An arginine on one of the target's helices sat at the heart of this binding site, touched by every CDR loop of the starting nanobody. The target was a Mor transcription activator domain-containing protein from Sphingomonas. All structures here were predicted, and each reported effect rested on a model's assessment of the interface, with nothing measured in a lab.

Target: MRTRHAPDLVELIGEAAFVRLAEAFGGTRLYIPSKLDPDHEIVEAVGKDAAILLVERLAPDVIKVPLAREIRARHYRARNWSNARIARALQITESGVEKLFRRVPDDAKSSPQLDMFR

Starting nanobody: QVQLVESGGGLVQAGASLRLSCAASGSTSDFVINEAGWYRQAPGKQRELVAAIEVVIRLTNYADSVKGRFTISRDRAKNMVYLQMNSLKPEDTAVYYCNFYILLGSEFEDSWGQGTQVTVSS

This is the structural model for those sequences.
């Protein structure tokens, strides 16, 4: 009972797939069935590879999917999104976005070489 | 390997409309689209975002210069992305590039089209 895997979802499926999971299901309880059809909403959100990992490691189970605003904010800023654009995506204020970035290391912010045309 | 093909560019008069299309083709269906967008580059200028659609969070983003005139849309079944460009101005003259930001395996990747020329004469 105490050996229930408490998922570090980033470690399990990677940051990219985790961002997708949080975008699609953040703030909800998500059932991971023992078998996923290729057109299942989980597969559509995180891709086949990540969905297989979720099934293999967690199914059957209900997981709480975090909103993951800090990781998502880093992801969006790495694409050189403005505070206004990030705020709309996270459904918070621009001031809220600024506060999130005070808690995130500076090296997680967008690099001009990575995203200068966004 | 995802390849993008743009179509619908051309030469038009100011005030006219054009509709750009972007089709994804490639060797695999294992990718998931996170963002689709249109960028443009005029001679001597940097490439700039025109419009983008975030697939999962269902938001659109537009450059201020095109708001109210351009509309991005997506046909999920055909894996197509469109840019409806109304009330075209000479300032809209540029090469327009389609971009998909995809989840492929465990990584996000950008895929770009070759570009399509839009020329708006006064």
């Amino acid at each position: 009972m105490r050996t229930r895997h408490a998922p570090d979802l980033v470690e399990l499926i990677g940051e990219a797939a985790f961002v997708r999971l949080a975008e699609a299901f953040g703030g909800t309880r998500l059932y991971i069935p023992s078998k996923l059809d290729p057109d299942h909403e989980i597969v559509e959100a995180v891709g086949k590879d990540a969905a297989i990992l979720l099934v293999e490691r967690l199914a059957p189970d209900v997981i709480k999917v975090p909103l993951a605003r800090e990781i998502r904010a880093r992801h969006y800023r790495a694409r050189n999104w403005s505070n206004a654009r990030i705020a709309r995506a996270l459904q918070i204020t621009e001031s809220g976005v600024e506060k999130l970035f005070r808690r995130v290391p500076d090296d997680a912010k967008s690099s001009p070489q990575l995203d200068m045309f966004r | 390997q995802v390849q993008l093909v743009e179509s619908g560019g051309g030469l038009v008069q100011a005030g006219a409309s054009l509709r750009l299309s972007c089709a994804a083709s490639g060797s695999t269906s294992d990718f998931v689209i996170n963002e689709a967008g249109w960028y443009r580059q005029a001679p001597g200028k940097q490439r700039e975002l025109v419009a983008a659609i975030e697939v999962v969070i269902r938001l659109t983003n537009y450059a201020d210069s095109v708001k109210g005139r351009f509309t991005i849309s997506r046909d999920r079944a055909k894996n197509m992305v469109y840019l409806q460009m109304n009330s075209l101005k000479p300032e809209d003259t540029a090469v327009y590039y389609c971009n998909f930001y995809i989840l492929l395996g465990s990584e996000f990747e950008d895929s770009w089209g070759q570009g399509t020329q839009v020329t708006v004469s006064s």

Numbering ran sequentially along each chain, with no antibody scheme. Each mutant was made from the best design so far, the incumbent, and compared with it.

The first mutant carried p.Gly105Leu in CDR3, where the glycine only grazed the target's Asp49. The substitution was computed to be neutral, and the starting design stayed. Leucine also just brushed Asp49, so its extra bulk apparently found nothing to rest against.

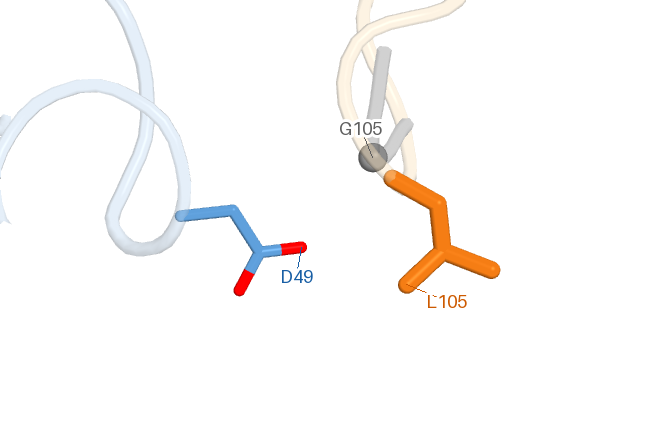
Close-up of p.Gly105Leu, with the old residue in gray, the new side chain in orange and target Asp49 in blue. Only one of the repeated predictions is pictured each time, with dashes for its possible hydrogen bonds; the discussion ignores those that don't recur across predictions.

In CDR2, p.Val56Ile enlarged a valine that lay against the target's central arginine, Arg20, along with Glu23 and Ala24. This was computed to be favorable, and the mutant became the incumbent. Isoleucine kept those contacts and reached target Ala45, although binder Asn34 stopped packing against Arg20. The added carbon probably filled spare room between the alanines.

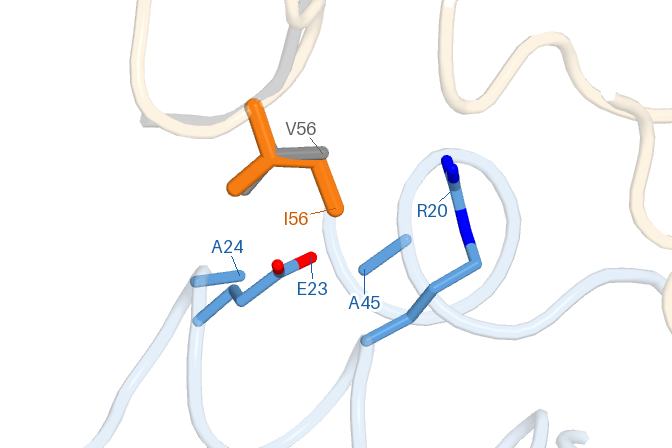
The p.Val56Ile substitution with target Arg20, Glu23, Ala24 and Ala45.

Next, p.Asn61Asp put a negative charge on a CDR2 residue that leaned on target Arg85. The computed effect was negligible, and asparagine stayed. Aspartate formed a salt bridge with Arg85, while binder Leu59 gained packing against target Trp81 and a backbone hydrogen bond to Arg85. The cost of stripping water from the charges may have offset these gains.

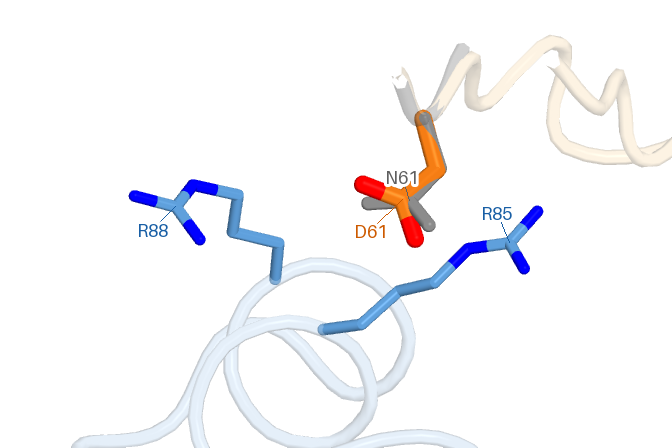
The p.Asn61Asp substitution beside target Arg85 and Arg88.

With p.Tyr101Arg, a CDR3 ring resting on target His75 and Arg79 gave way to a flexible, positive side chain. The change was computed to be unfavorable. The new arginine still touched Arg79 but left His75, and the salt bridge from binder Asp110 to Arg79 disappeared, as did some packing elsewhere. Repulsion between the arginines and loss of the ring were the likely causes.

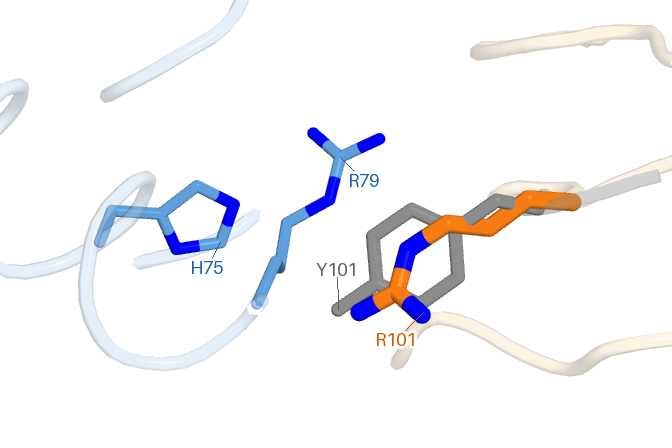
Target His75 and Arg79 around p.Tyr101Arg.

The substitution p.Asp110Thr removed the CDR3 carboxylate that paired with target Arg79. It too was computed to be unfavorable. Threonine made no lasting contact with the target, and binder Asn34 switched its hydrogen bond from target Arg20 to Glu23. Binder Glu54 picked up a salt bridge to Arg79, but that seemed a poor replacement for the original pair.

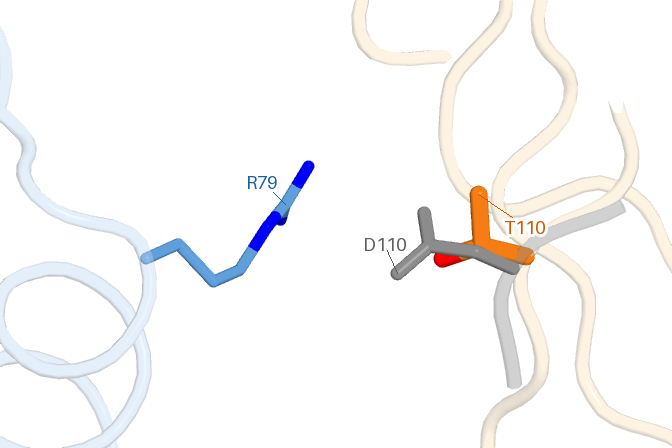
The p.Asp110Thr substitution with target Arg79.

Back in CDR2, p.Ile57Leu moved the branch point of a side chain lying against target Glu23 and Ala89. The swap was computed to be favorable and joined Ile56 in a new incumbent. Leucine touched the same residues, while binder Leu59 gained contact with target Trp81 and binder Leu103 lost target Ala16. A more comfortable fit of the loop was plausible, though the contacts gave no clear explanation.

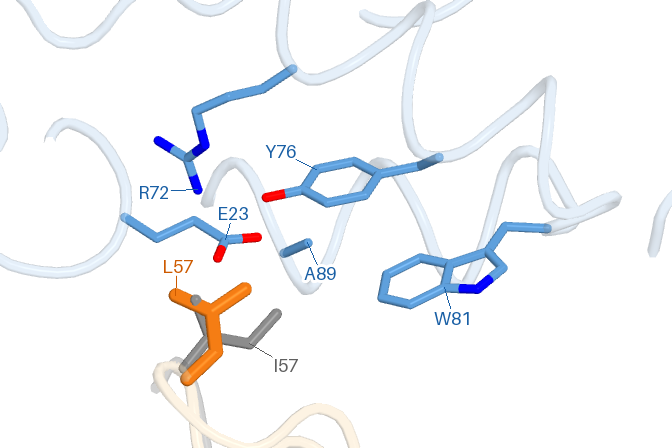
The p.Ile57Leu substitution among target Glu23, Arg72, Tyr76, Trp81 and Ala89.

In CDR1, p.Phe31Tyr added a hydroxyl to a ring that had no stable contact with the target. The mutant was computed to be on a par with the incumbent, which stayed. Tyrosine found no partner either, presumably because this position lay outside the interface.

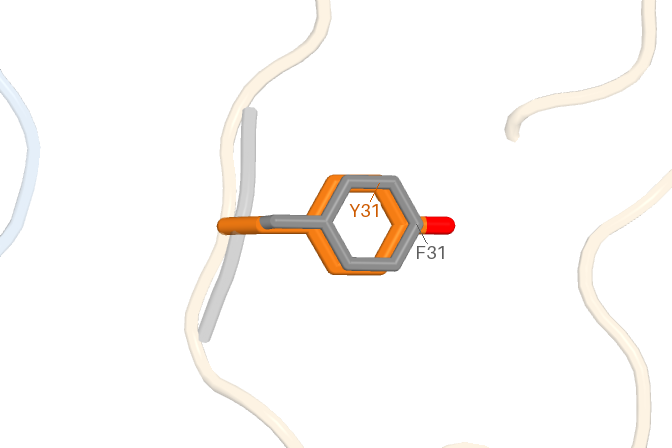
Close-up of p.Phe31Tyr, with no target residue near enough to draw.

Further along that loop, p.Asn34Val replaced an amide that hydrogen-bonded to target Arg20. This was computed to make little difference and was not kept. Valine packed against Arg20 instead, while binder Val32 and Leu103 lost their contacts with that arginine. One way of holding Arg20 seemed to have been traded for another of similar worth.

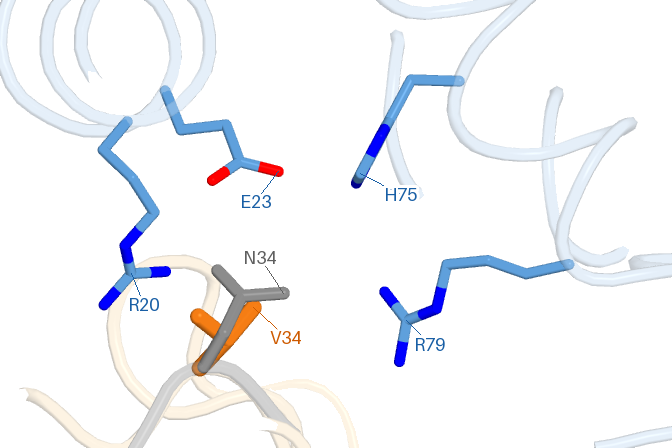
The p.Asn34Val substitution with target Arg20, Glu23, His75 and Arg79.

The CDR3 mutant p.Leu103Ser put a small polar residue where leucine had covered target Ala17, Arg20 and Val46. Its effect was computed to be unfavorable. Serine merely skimmed target Ala16 and Arg20, binder Phe108 came away from Arg20, and binder Asp30 ended up near the like-charged target Asp49. The leucine had probably both buried a nonpolar patch and steadied its neighbors.

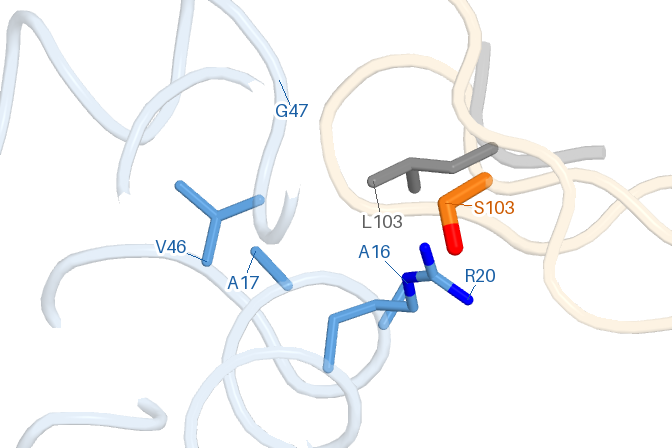
Target Ala16, Ala17, Arg20, Val46 and Gly47 around p.Leu103Ser.

Then p.Asn34Asp turned the CDR1 amide bonded to target Arg20 into an acid. The result was computed to be neutral, leaving the incumbent in place. Aspartate made a salt bridge with Arg20 and a hydrogen bond to target His75, but it also sat close to target Glu23. Attraction and repulsion may have roughly canceled.

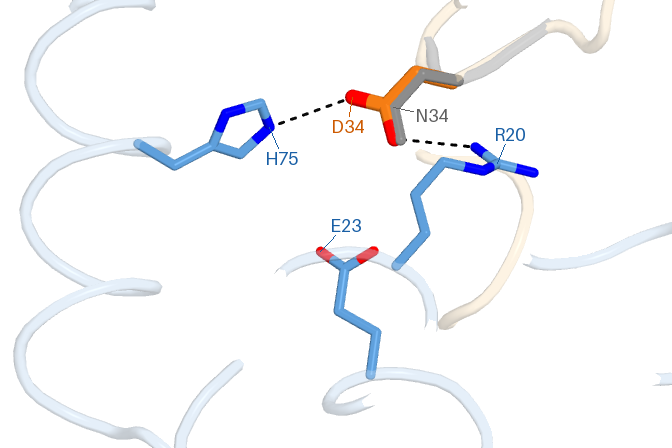
The p.Asn34Asp substitution beside target Arg20, Glu23 and His75.

With p.Gly105Ser, the CDR3 glycine that skirted target Asp49 acquired a small polar side chain. No real change was computed, and glycine stayed. Serine hardly reached Asp49, and a new contact between binder Tyr39 and target Phe117 brought no evident benefit. Together with the leucine result, this suggested a tolerant position at the rim.

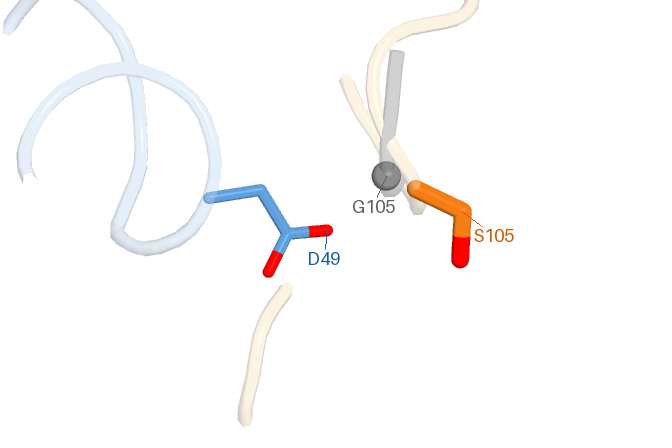
The p.Gly105Ser substitution with target Asp49.

A larger ring entered CDR3 with p.Phe108Trp, where phenylalanine nestled against target Ala16, Arg20 and His75. Tryptophan was computed to be unfavorable. It kept the same partners, but binder Ile56 lost target Ala45 and binder Leu103 lost target Val46. The added bulk probably propped the neighboring side chains away from the surface.

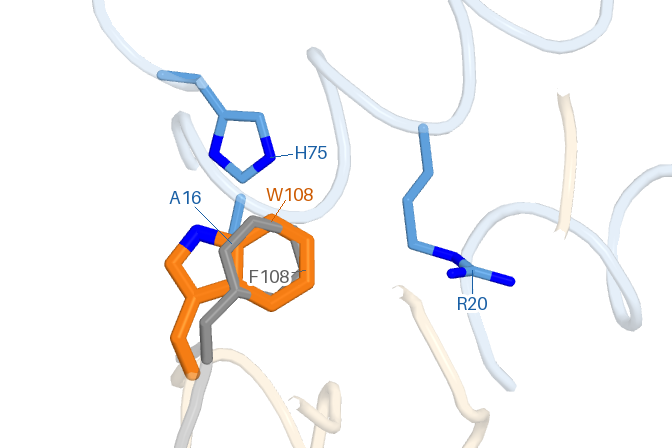
Target Ala16, Arg20 and His75 around p.Phe108Trp.

The substitution p.Tyr101Pro replaced the CDR3 tyrosine, which in this incumbent lay against target Arg79. It was computed to be strongly unfavorable. The nanobody could no longer be placed on the target with confidence, so no new contacts could be read. Proline lacks both the aromatic ring and a backbone amide hydrogen, and it may have distorted the base of the loop.

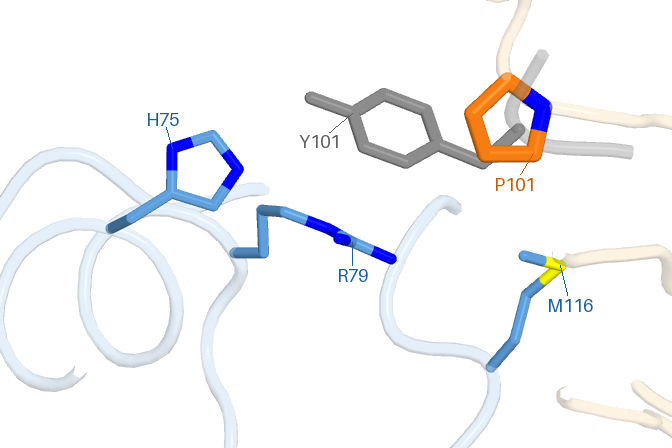
The p.Tyr101Pro substitution with target His75, Arg79 and Met116.

In CDR2, p.Asn61Tyr exchanged an asparagine that touched target Arg85 and hydrogen-bonded to Arg88. The mutant was computed to be about even with the incumbent and was set aside. Tyrosine lay against Arg85 without the hydrogen bond, its broader surface perhaps making up the difference.

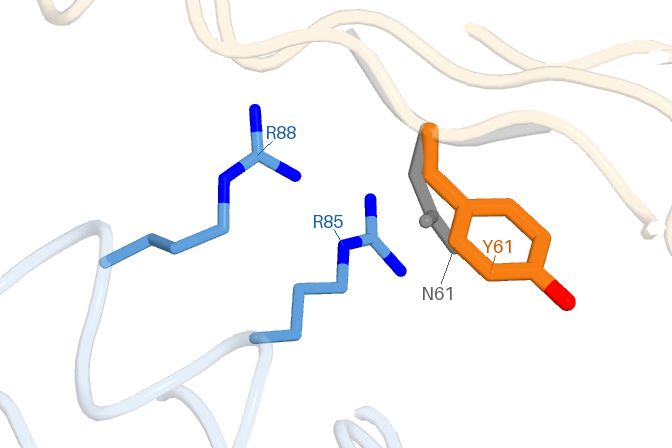
The p.Asn61Tyr substitution beside target Arg85 and Arg88.

The mutant p.Glu35Gly lacked the CDR1 side chain that formed salt bridges with target Arg79 and Arg85. This substitution was computed to be unfavorable. Glycine held no steady contact, and binder Asp110 also lost its bridge to Arg79. Binder Glu54 paired with both arginines instead, which suggested that the placement of the negative charge mattered as well as its presence.

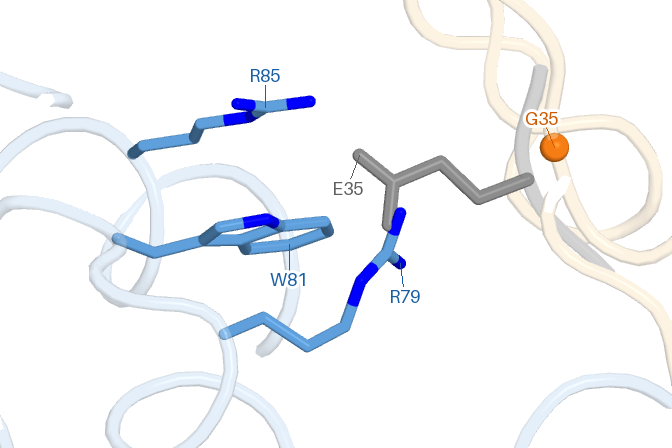
Target Arg79, Trp81 and Arg85 around p.Glu35Gly.

With p.Tyr101Phe, the hydroxyl came off the CDR3 ring that rested on target Arg79. The change was computed to be neutral, and the incumbent kept its tyrosine. Phenylalanine lay against both His75 and Arg79 of the target. Set beside the arginine and proline mutants, this implied that the aromatic ring did the work and the hydroxyl was dispensable.

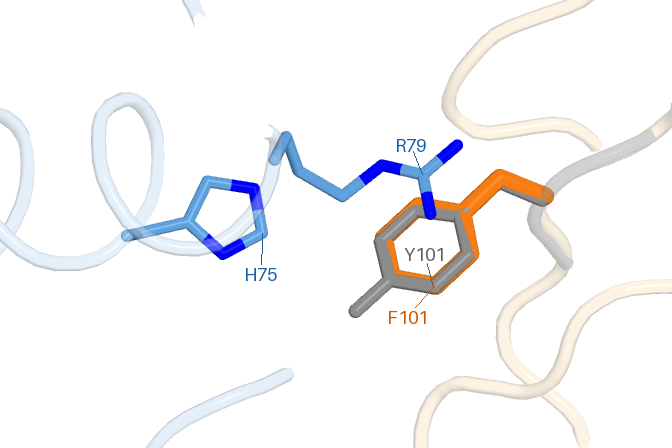
The p.Tyr101Phe substitution with target His75 and Arg79.

In the same loop, p.Leu103Gly removed the side chain spanning target Ala17, Arg20 and Val46. Glycine here was computed to be unfavorable. It made only glancing contact with target Ala16 and Arg20, and again binder Phe108 left Arg20 while binder Asp30 approached target Asp49. The resemblance to the serine mutant pointed to missing hydrophobic bulk as the shared cause.

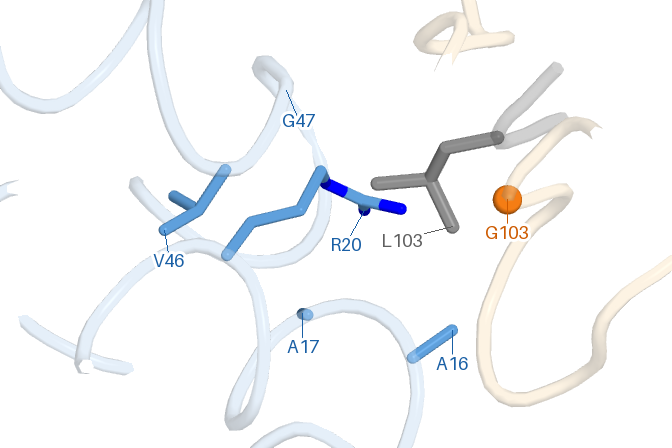
Target Ala16, Ala17, Arg20, Val46 and Gly47 around p.Leu103Gly.

The best design overall carried p.Val56Ile and p.Ile57Leu, side by side in CDR2. It was computed to be far more favorable than the starting nanobody, and its interface was predicted with confidence.

Final nanobody: QVQLVESGGGLVQAGASLRLSCAASGSTSDFVINEAGWYRQAPGKQRELVAAIEVILRLTNYADSVKGRFTISRDRAKNMVYLQMNSLKPEDTAVYYCNFYILLGSEFEDSWGQGTQVTVSS

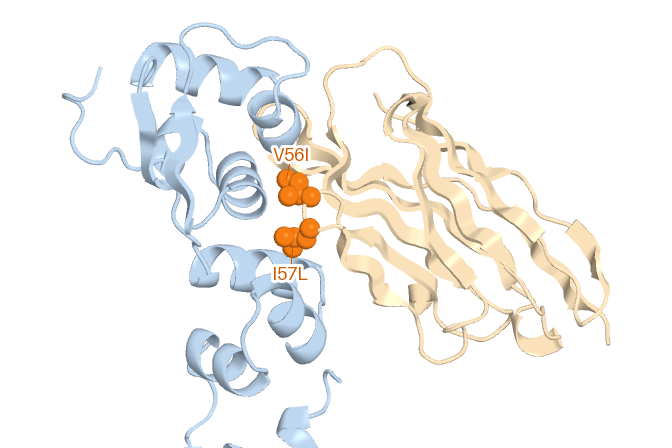
The whole final complex, with the target in pale blue, the nanobody in pale orange and its Ile56 and Leu57 side chains as orange spheres.

Taken together, the predictions favored a binder that surrounded target Arg20 and the nearby alanines with well-fitted nonpolar side chains. In CDR2, that meant isoleucine over valine at position 56, where it reached target Ala45, and leucine over isoleucine at 57, against target Glu23 and Ala89. In CDR3, it meant leucine at 103 to cover target Ala17 and Val46, and a ring the size of phenylalanine at 108.

Around target Arg79 and Arg85, the predictions favored acidic side chains at binder positions 35 and 110, together with an aromatic ring at 101, either tyrosine or phenylalanine. Binder positions 31, 34, 61 and 105 tolerated the substitutions tried, and even a new salt bridge from 34 or 61 brought no computed gain. The changes to avoid in the binder were removing the acid at 35 or 110, shrinking Leu103, enlarging Phe108 to tryptophan, and putting a positive charge or, above all, a proline at 101.